# Side chains at the interface with a bacterial cupin

The target was a bacterial cupin type-2 domain-containing protein.

Target sequence: MEVKNIETELKNAPIDKGASIKIAKLTGDDALSIFAAEVAPHSRLNPHYHTSGIETYQVYRGTGLMRIGRPDGETAVWTDELHVKTGDCFSIPEGSVHQIVNESDAPLMVIFSCPAAHLGNDRFFVKD

Starting minibinder: HTEEEQRAENRAMAEAILEMQEQQKANHQRYTRRQMARAAASGLSQQQQQQERARLTRVHRAFMRSYRAQRAEVAEAGANGEEVDTSFLYQI

Here is the predicted structure of the unmutated complex.
């Protein structure tokens, strides 16, 4: 069993092309995996949804906005916005479009957990 | 030799991505059917149920358009021994 440190893994993680995000898998299996992500200042991720399983978030450092909606055609109908800060925890249910946005001048670091498939064959993007 | 090895690796990666995309399609089809059934069993009015089914149809059609386009792109890269753009693997 390997022990991984959140800050060490984020420091060493490669930067995603075009999205200004670092993602590192910390631990877990196919049924439940835990990841760390770092969203660069003034950046937003591509909105997407998953078909099965909950996704939980813990804000490790910084502040952000989580946009929540439902898919329709190629885009989302946005229904909610969560203004989150260090220490906040929240959940995204299956079927909900979500998009994390960092409008601040500092990195936003989150820990999220989900079935491993949410980073693979159970992730469906909508147009921003 | 190393060029040939790189092309073989690119083809293997493309094949793995194509398999993942088939799983994505199966997942989305299953999800759409499940959501259609939930709408039919809901306490919503007939008009609201029709509107929900129409939305789910539009979502699945949009998924299928994207799926077909991405699959064609991956298959072409694989056939040419070229690298597939894997940026989608690094997003939440």
């Amino acid at each position: 069993m390997e022990v991984k440190n959140i800050e060490t893994e984020l420091k060493n993680a490669p930067i995603d092309k075009g999205a200004s995000i670092k993602i590192a898998k910390l631990t877990g299996d196919d049924a439940l995996s835990i990841f760390a992500a770092e969203v660069a200042p003034h950046s937003r991720l591509n909105p997407h949804y998953h078909t099965s399983g909950i996704e939980t978030y813990q804000v490790y450092r910084g502040t952000g906005l989580m946009r929540i909606g439902r898919p329709d055609g190629e885009t989302a109908v946005w229904t909610d916005e969560l203004h989150v800060k260090t220490g906040d925890c929240f959940s995204i249910p299956e079927g909900s479009v979500h998009q994390i946005v960092n409008e601040s001048d500092a990195p936003l670091m989150v820990i999220f957990s989900c079935p491993a498939a949410h980073l693979g064959n159970d992730r469906f993007f909508v147009k921003d | 030799h190393t060029e040939e090895e790189q092309r073989a690796e690119n083809r293997a990666m493309a094949e793995a991505i194509l398999e993942m995309q088939e799983q994505q399609k199966a997942n989305h089809q299953r999800y759409t059917r499940r959501q259609m059934a939930r709408a039919a069993a809901s306490g919503l009015s007939q008009q609201q149920q029709q509107q929900e089914r129409a939305r789910l149809t539009r979502v699945h059609r949009a998924f299928m358009r994207s799926y077909r386009a991405q699959r064609a792109e991956v298959a072409e890269a694989g056939a040419n021994g070229e690298e597939v753009d894997t940026s989608f693997l690094y997003q939440i």

All structures and effects described here were predicted by computer, and binding was never measured.

## The C-terminal tail

The first variant carried I92F at the binder's last residue, and its predicted effect was positive. Ile92 had rested against the target's Ile21, Leu45 and Phe112. Phe92 kept these partners and also reached target residues Ile23, Ala37, Val39, Tyr57, Ile100 and Val110, while the binder's Phe88 and Tyr90 picked up contacts nearby. The larger ring probably filled this hydrophobic pocket more completely. This variant became the template for further substitutions.

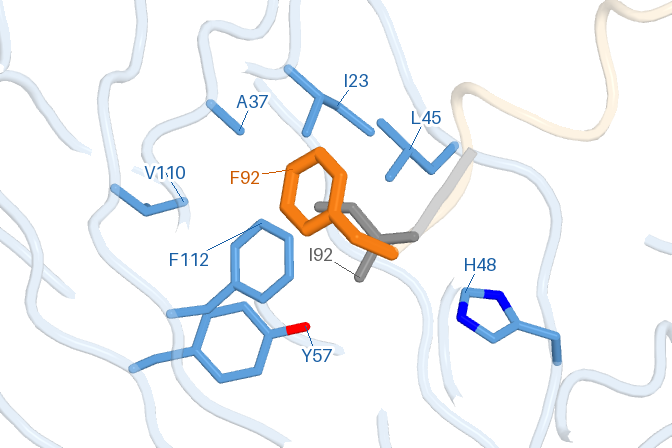
I92F, with the old side chain in gray, the new one in orange, and target residues including Ile23, Tyr57 and Phe112 in blue. Only one of the repeated predictions is pictured each time, with dashes for its possible hydrogen bonds; the text follows the consensus of the predictions, so the two can differ.

Next door, Q91Y had a negative predicted effect. Gln91 had lain against the target's Leu45, Asn46 and Phe125, hydrogen bonding to the Asn46 backbone and, through its own backbone, to target Arg123. Tyr91 gave these up for a contact with target Ile23, and the binder's Gln24 and Phe88 also lost their bonds to Arg123. A slender polar side chain seemed to seat the tail better.

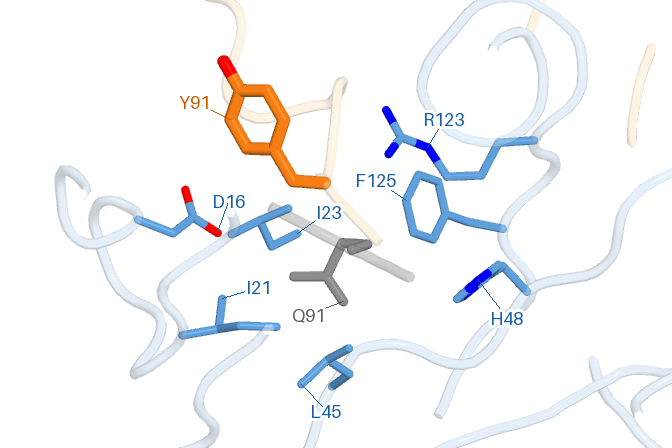
Q91Y with the target's Ile23, Leu45, Arg123 and Phe125.

## Helix 1 and the tail

For Q24H/R34H, both in helix 1, the predicted effect was strongly negative. His24 still touched the target's Asn121 and Phe124 but lacked the hydrogen bond from Gln24 to the target's Arg123 backbone. His34 kept neither of the arginine's links, a hydrogen bond to the backbone of target Thr51 and a salt bridge to target Glu94. The binder's Met20 also left target Gly120 and Asn121. The damage could not be assigned to either substitution alone.

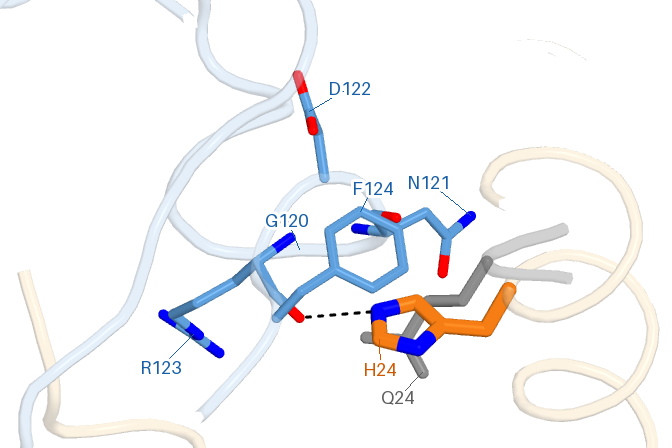
Q24H with the target's Asn121, Arg123 and Phe124.

The predicted effect of Y90L, in the tail, was negative. Tyr90 had covered the target's Ile15, Asp16 and Ile21, whereas Leu90 only grazed target Asp16 and Ile23. The binder's Phe88 also parted from target Phe125. Leucine is hydrophobic, but it apparently could not replace a broad, flat ring here.

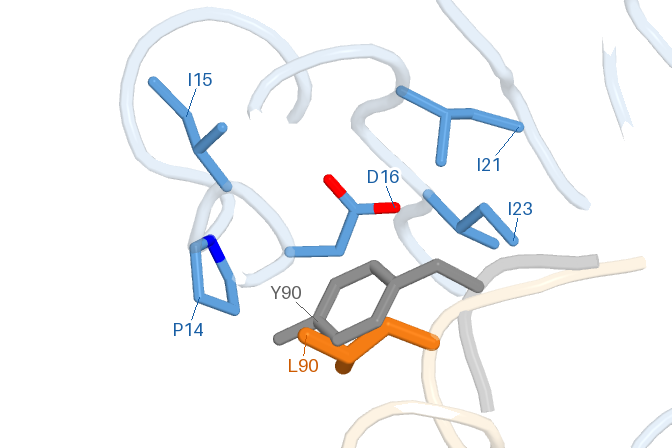
Y90L with the target's Ile15, Asp16, Ile21 and Ile23.

Q24S/Y90F was predicted to be neutral, so the template stayed as it was. Ser24 remained against the target's Asn121 and Phe124, and bonded to the backbone of Asn121 in place of Arg123. Phe90 kept the tyrosine's partners and added target Pro14, suggesting that the ring mattered more than its hydroxyl.

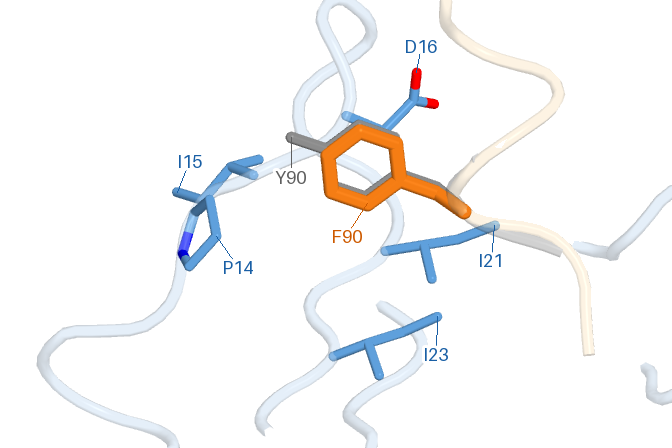
Y90F with the target's Pro14, Ile15, Asp16 and Ile21.

## The faces of both helices

In helix 2, E52L/R58F gave a negative predicted effect. Glu52 and Arg58 had formed salt bridges with the target's Arg70 and Asp72, respectively. Leu52 found no lasting partner, Phe58 lay against target Asp72 and Gly73, and the binder's Arg55 lost contacts with the same loop. This charged surface probably favored complementary charges, although the substitutions were not tested separately.

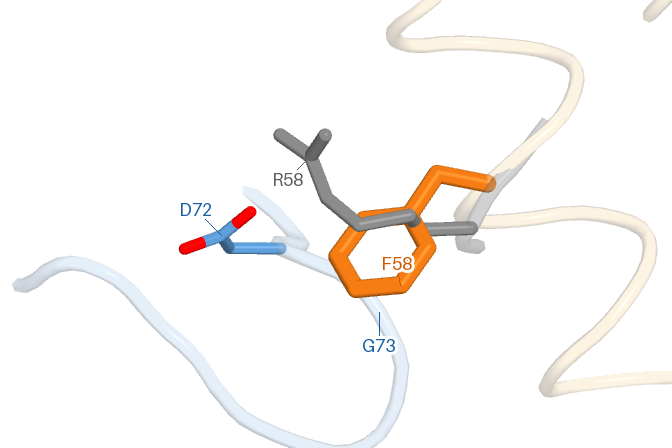
R58F with the target's Asp72 and Gly73.

Q24F/V59I changed a residue in each helix, with a strongly negative predicted effect. Ile59 touched the target's Pro71 and Asp72 just as valine had. Phe24 lay on target Gly120, Asn121 and Phe124, but its side chain could not hydrogen bond. The binder's Met20 lost its hold on Gly120 and Asn121, and its Gln23 no longer bonded to Asn121. Met20 had also come away in the His24 variant, so a ring at position 24 may have crowded this part of helix 1.

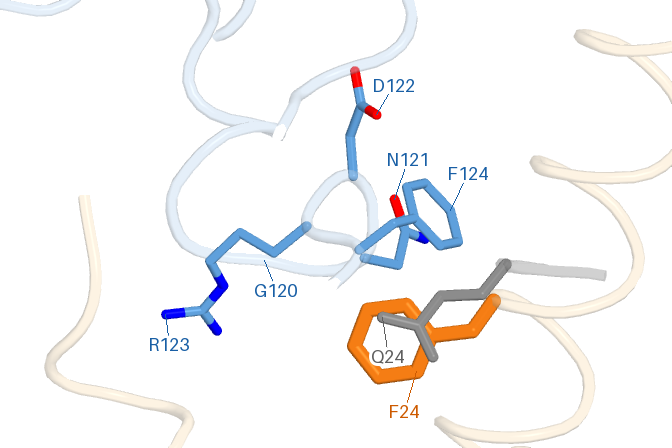
Q24F with the target's Gly120, Asn121 and Phe124.

A negative effect was predicted for H28N/Y31F in helix 1. Asn28 preserved the histidine's hydrogen bond to target Tyr49 and its contact with target Phe124, but no longer packed against Tyr49. Phe31 stayed on target Thr51 and added Gly95. The lost packing was a plausible cause, though removal of the Tyr31 hydroxyl could also have contributed.

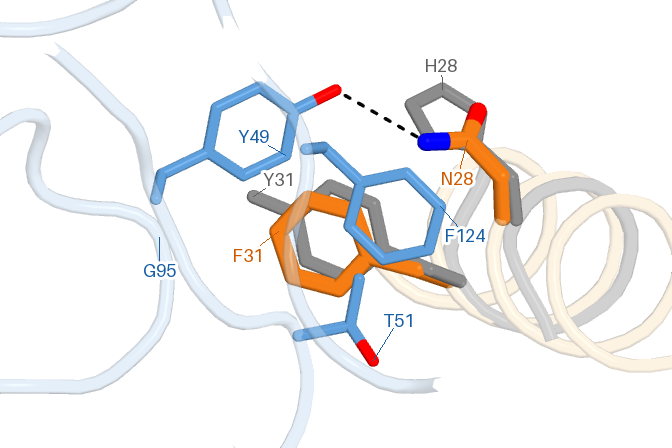
H28N/Y31F with the target's Tyr49, Thr51, Gly95 and Phe124.

The next variant was R55Q/Q91L, in helix 2 and the tail, and its predicted effect was negative. Gln55 replaced a close approach of like charges with a hydrogen bond to target Arg70 and kept the bond to the target's Pro71 backbone, but lost packing on Arg70 and Asp72. Leu91 still touched target Asn46 and Phe125, without the glutamine's hydrogen bonds. As with Tyr91, the binder's Gln24 and Phe88 lost their bonds to target Arg123, which suggested, without proving, that position 91 was responsible.

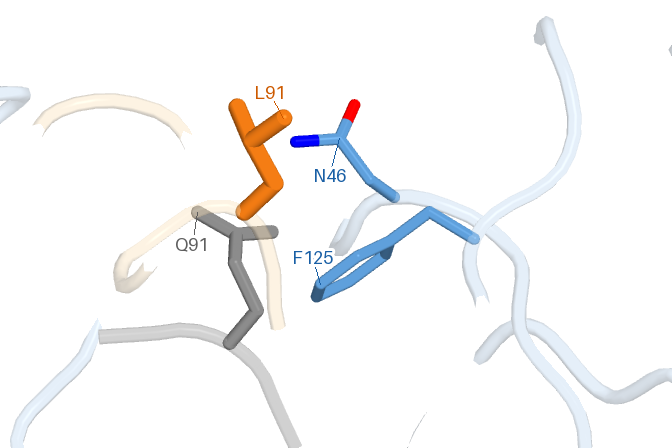
Q91L with the target's Asn46 and Phe125, the old binder overlaid on the new pose.

## Polar contacts along the helices

R38K, in helix 1, made no appreciable difference to the prediction. In the template, Arg38 only brushed the target's Glu94, and Lys38 had no persistent partner. There was probably little to lose.

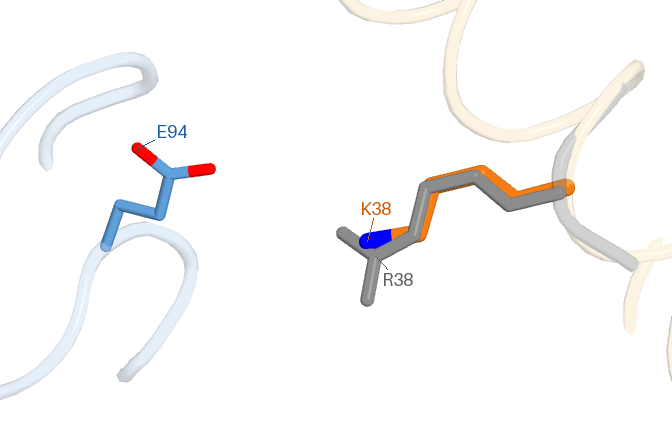
R38K with the target's Glu94.

The predicted effect of N27Q/R34I, also in helix 1, was neutral. Asn27 had hydrogen bonded to the side chain and backbone of target Asn121; the longer Gln27 instead bonded to target Thr51 and touched Phe124. Ile34 lost the arginine's links to target Thr51 and Glu94. Either those links were dispensable or Gln27 made up for them.

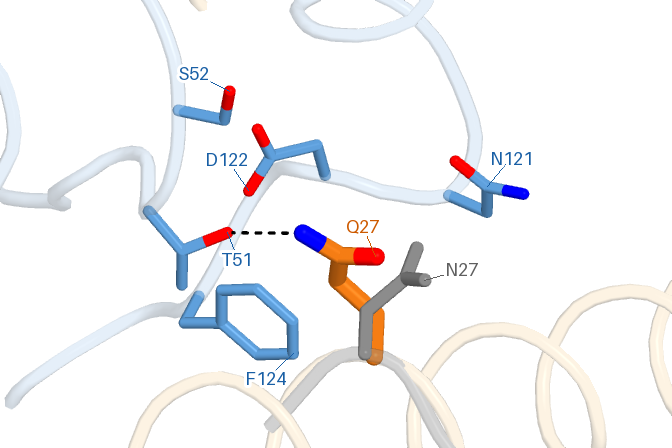
N27Q with the target's Thr51, Asn121 and Phe124.

Combining R65K in helix 2 with Y90F in the tail gave a negligible predicted effect. Lys65 maintained the salt bridge to target Glu74, and Phe90 again covered the target's Pro14, Ile15, Asp16 and Ile21. Each substitution preserved what seemed to be the useful feature, a positive charge or a ring.

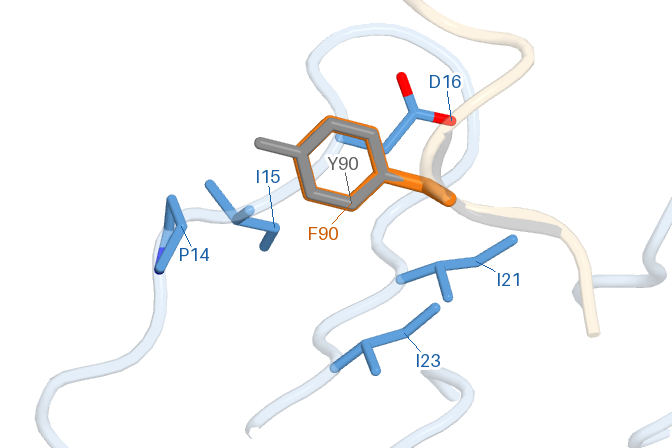
Y90F with the target's Pro14, Ile15, Asp16 and Ile21.

With H28F/R34V in helix 1, the predicted effect was strongly negative. Phe28 touched target Phe124 but lost both the packing and the hydrogen bond that histidine had made with target Tyr49. Val34 made no stable contact. Because the loss of Arg34 had been tolerated in the Ile34 variant, position 28 was the likelier cause, though the differing partner substitutions left this uncertain.

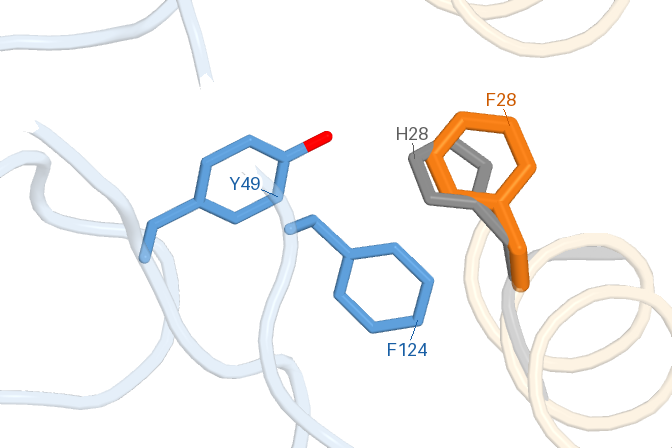
H28F with the target's Tyr49 and Phe124.

## The helices and the terminal pocket

G78L/Y90F was neutral in its predicted effect. Position 78, in helix 2, stayed clear of the target as either glycine or leucine. Phe90 once more matched the tyrosine's contacts and added target Pro14, with no overall benefit.

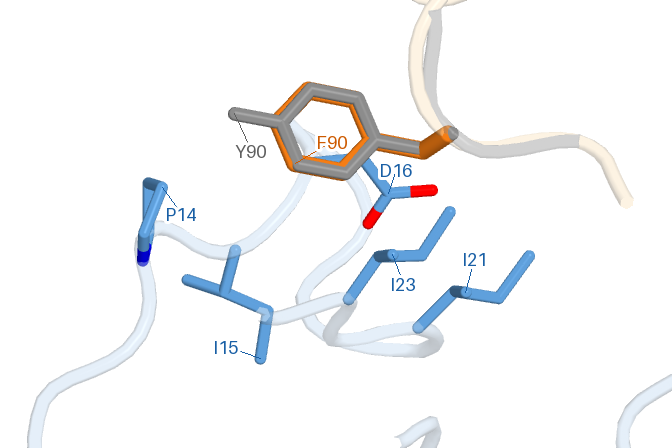
Y90F with the target's Pro14, Ile15, Asp16 and Ile21.

At the C-terminus, F92L produced a negative predicted effect. Of the pocket that had surrounded Phe92, Leu92 touched only target Ile21, and the binder's Gln24 and Phe88 lost their bonds to target Arg123. Like the original isoleucine, leucine was probably too small to fill the site.

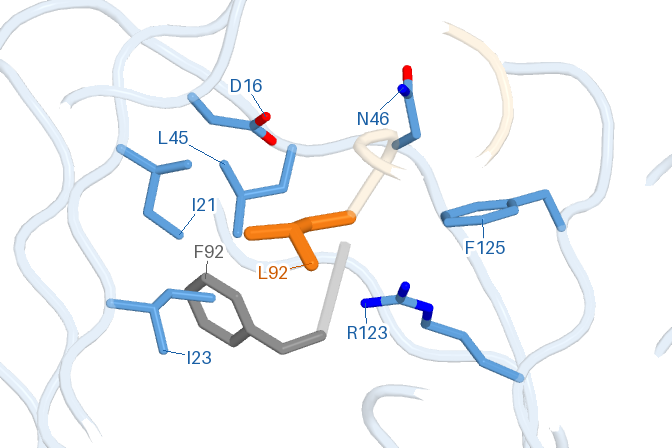
F92L with the target's Ile21, Ile23, Leu45 and Arg123, the old binder overlaid on the new pose.

For R38Q in helix 1, essentially no effect was predicted. Gln38 lost the arginine's faint contact with target Glu94. Together with the lysine variant, this suggested that neither arginine nor its charge was required here.

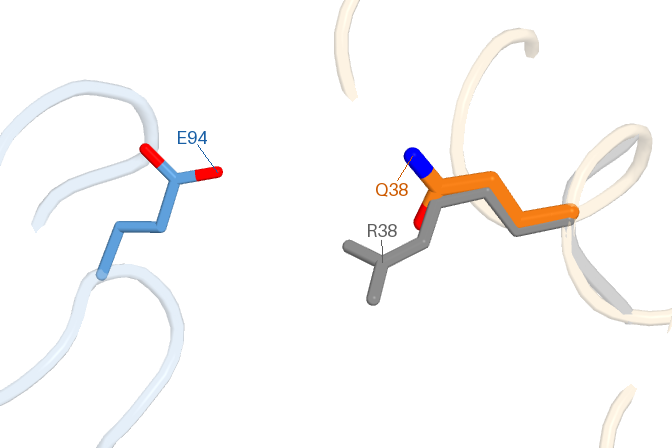
R38Q with the target's Glu94.

N27V/S66W, with a substitution in each helix, had a positive predicted effect and became the template. Val27 traded the asparagine's hydrogen bonds to target Asn121 for packing against target Asp122 and Phe124. Ser66 had had no steady partner, and Trp66 just reached target Phe125. Added nonpolar contact around these phenylalanines may have helped, but neither substitution was tested alone.

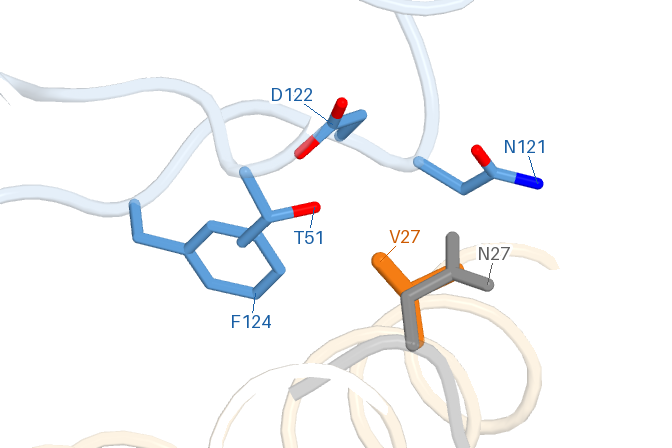
N27V with the target's Asn121, Asp122 and Phe124.

## The whole interface

The best design overall carried N27V/S66W/I92F and had a confidently predicted interface.

Final minibinder: HTEEEQRAENRAMAEAILEMQEQQKAVHQRYTRRQMARAAASGLSQQQQQQERARLTRVHRAFMRWYRAQRAEVAEAGANGEEVDTSFLYQF

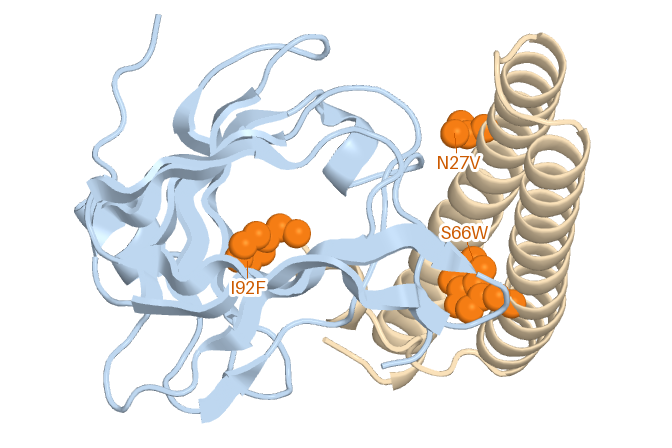
The final complex, with the target in pale blue, the binder in pale orange and side chains that differ from the start as orange spheres.

In the binder's tail, the predictions favored phenylalanine at 92 to fill the target's hydrophobic pocket, glutamine at 91 to bond with target Asn46, and tyrosine or phenylalanine at 90 over target Ile15 and Ile21. Leucine at any of these positions fared worse, as did tyrosine at 91.

In helix 1, they favored histidine at 28, both packing and bonding with target Tyr49, and a polar side chain without a ring at 24. Val27 beside target Phe124 was favored together with Trp66 in helix 2. Position 38 was tolerant, and the role of Arg34 remained unresolved.

Along helix 2, they favored keeping the binder's Glu52, Arg58 and a positive residue at 65 opposite the target's Arg70, Asp72 and Glu74. The main changes to avoid were rings at 24, loss of His28, and replacing the salt bridges at 52 and 58 with hydrophobic side chains, although all of these were seen only in paired substitutions.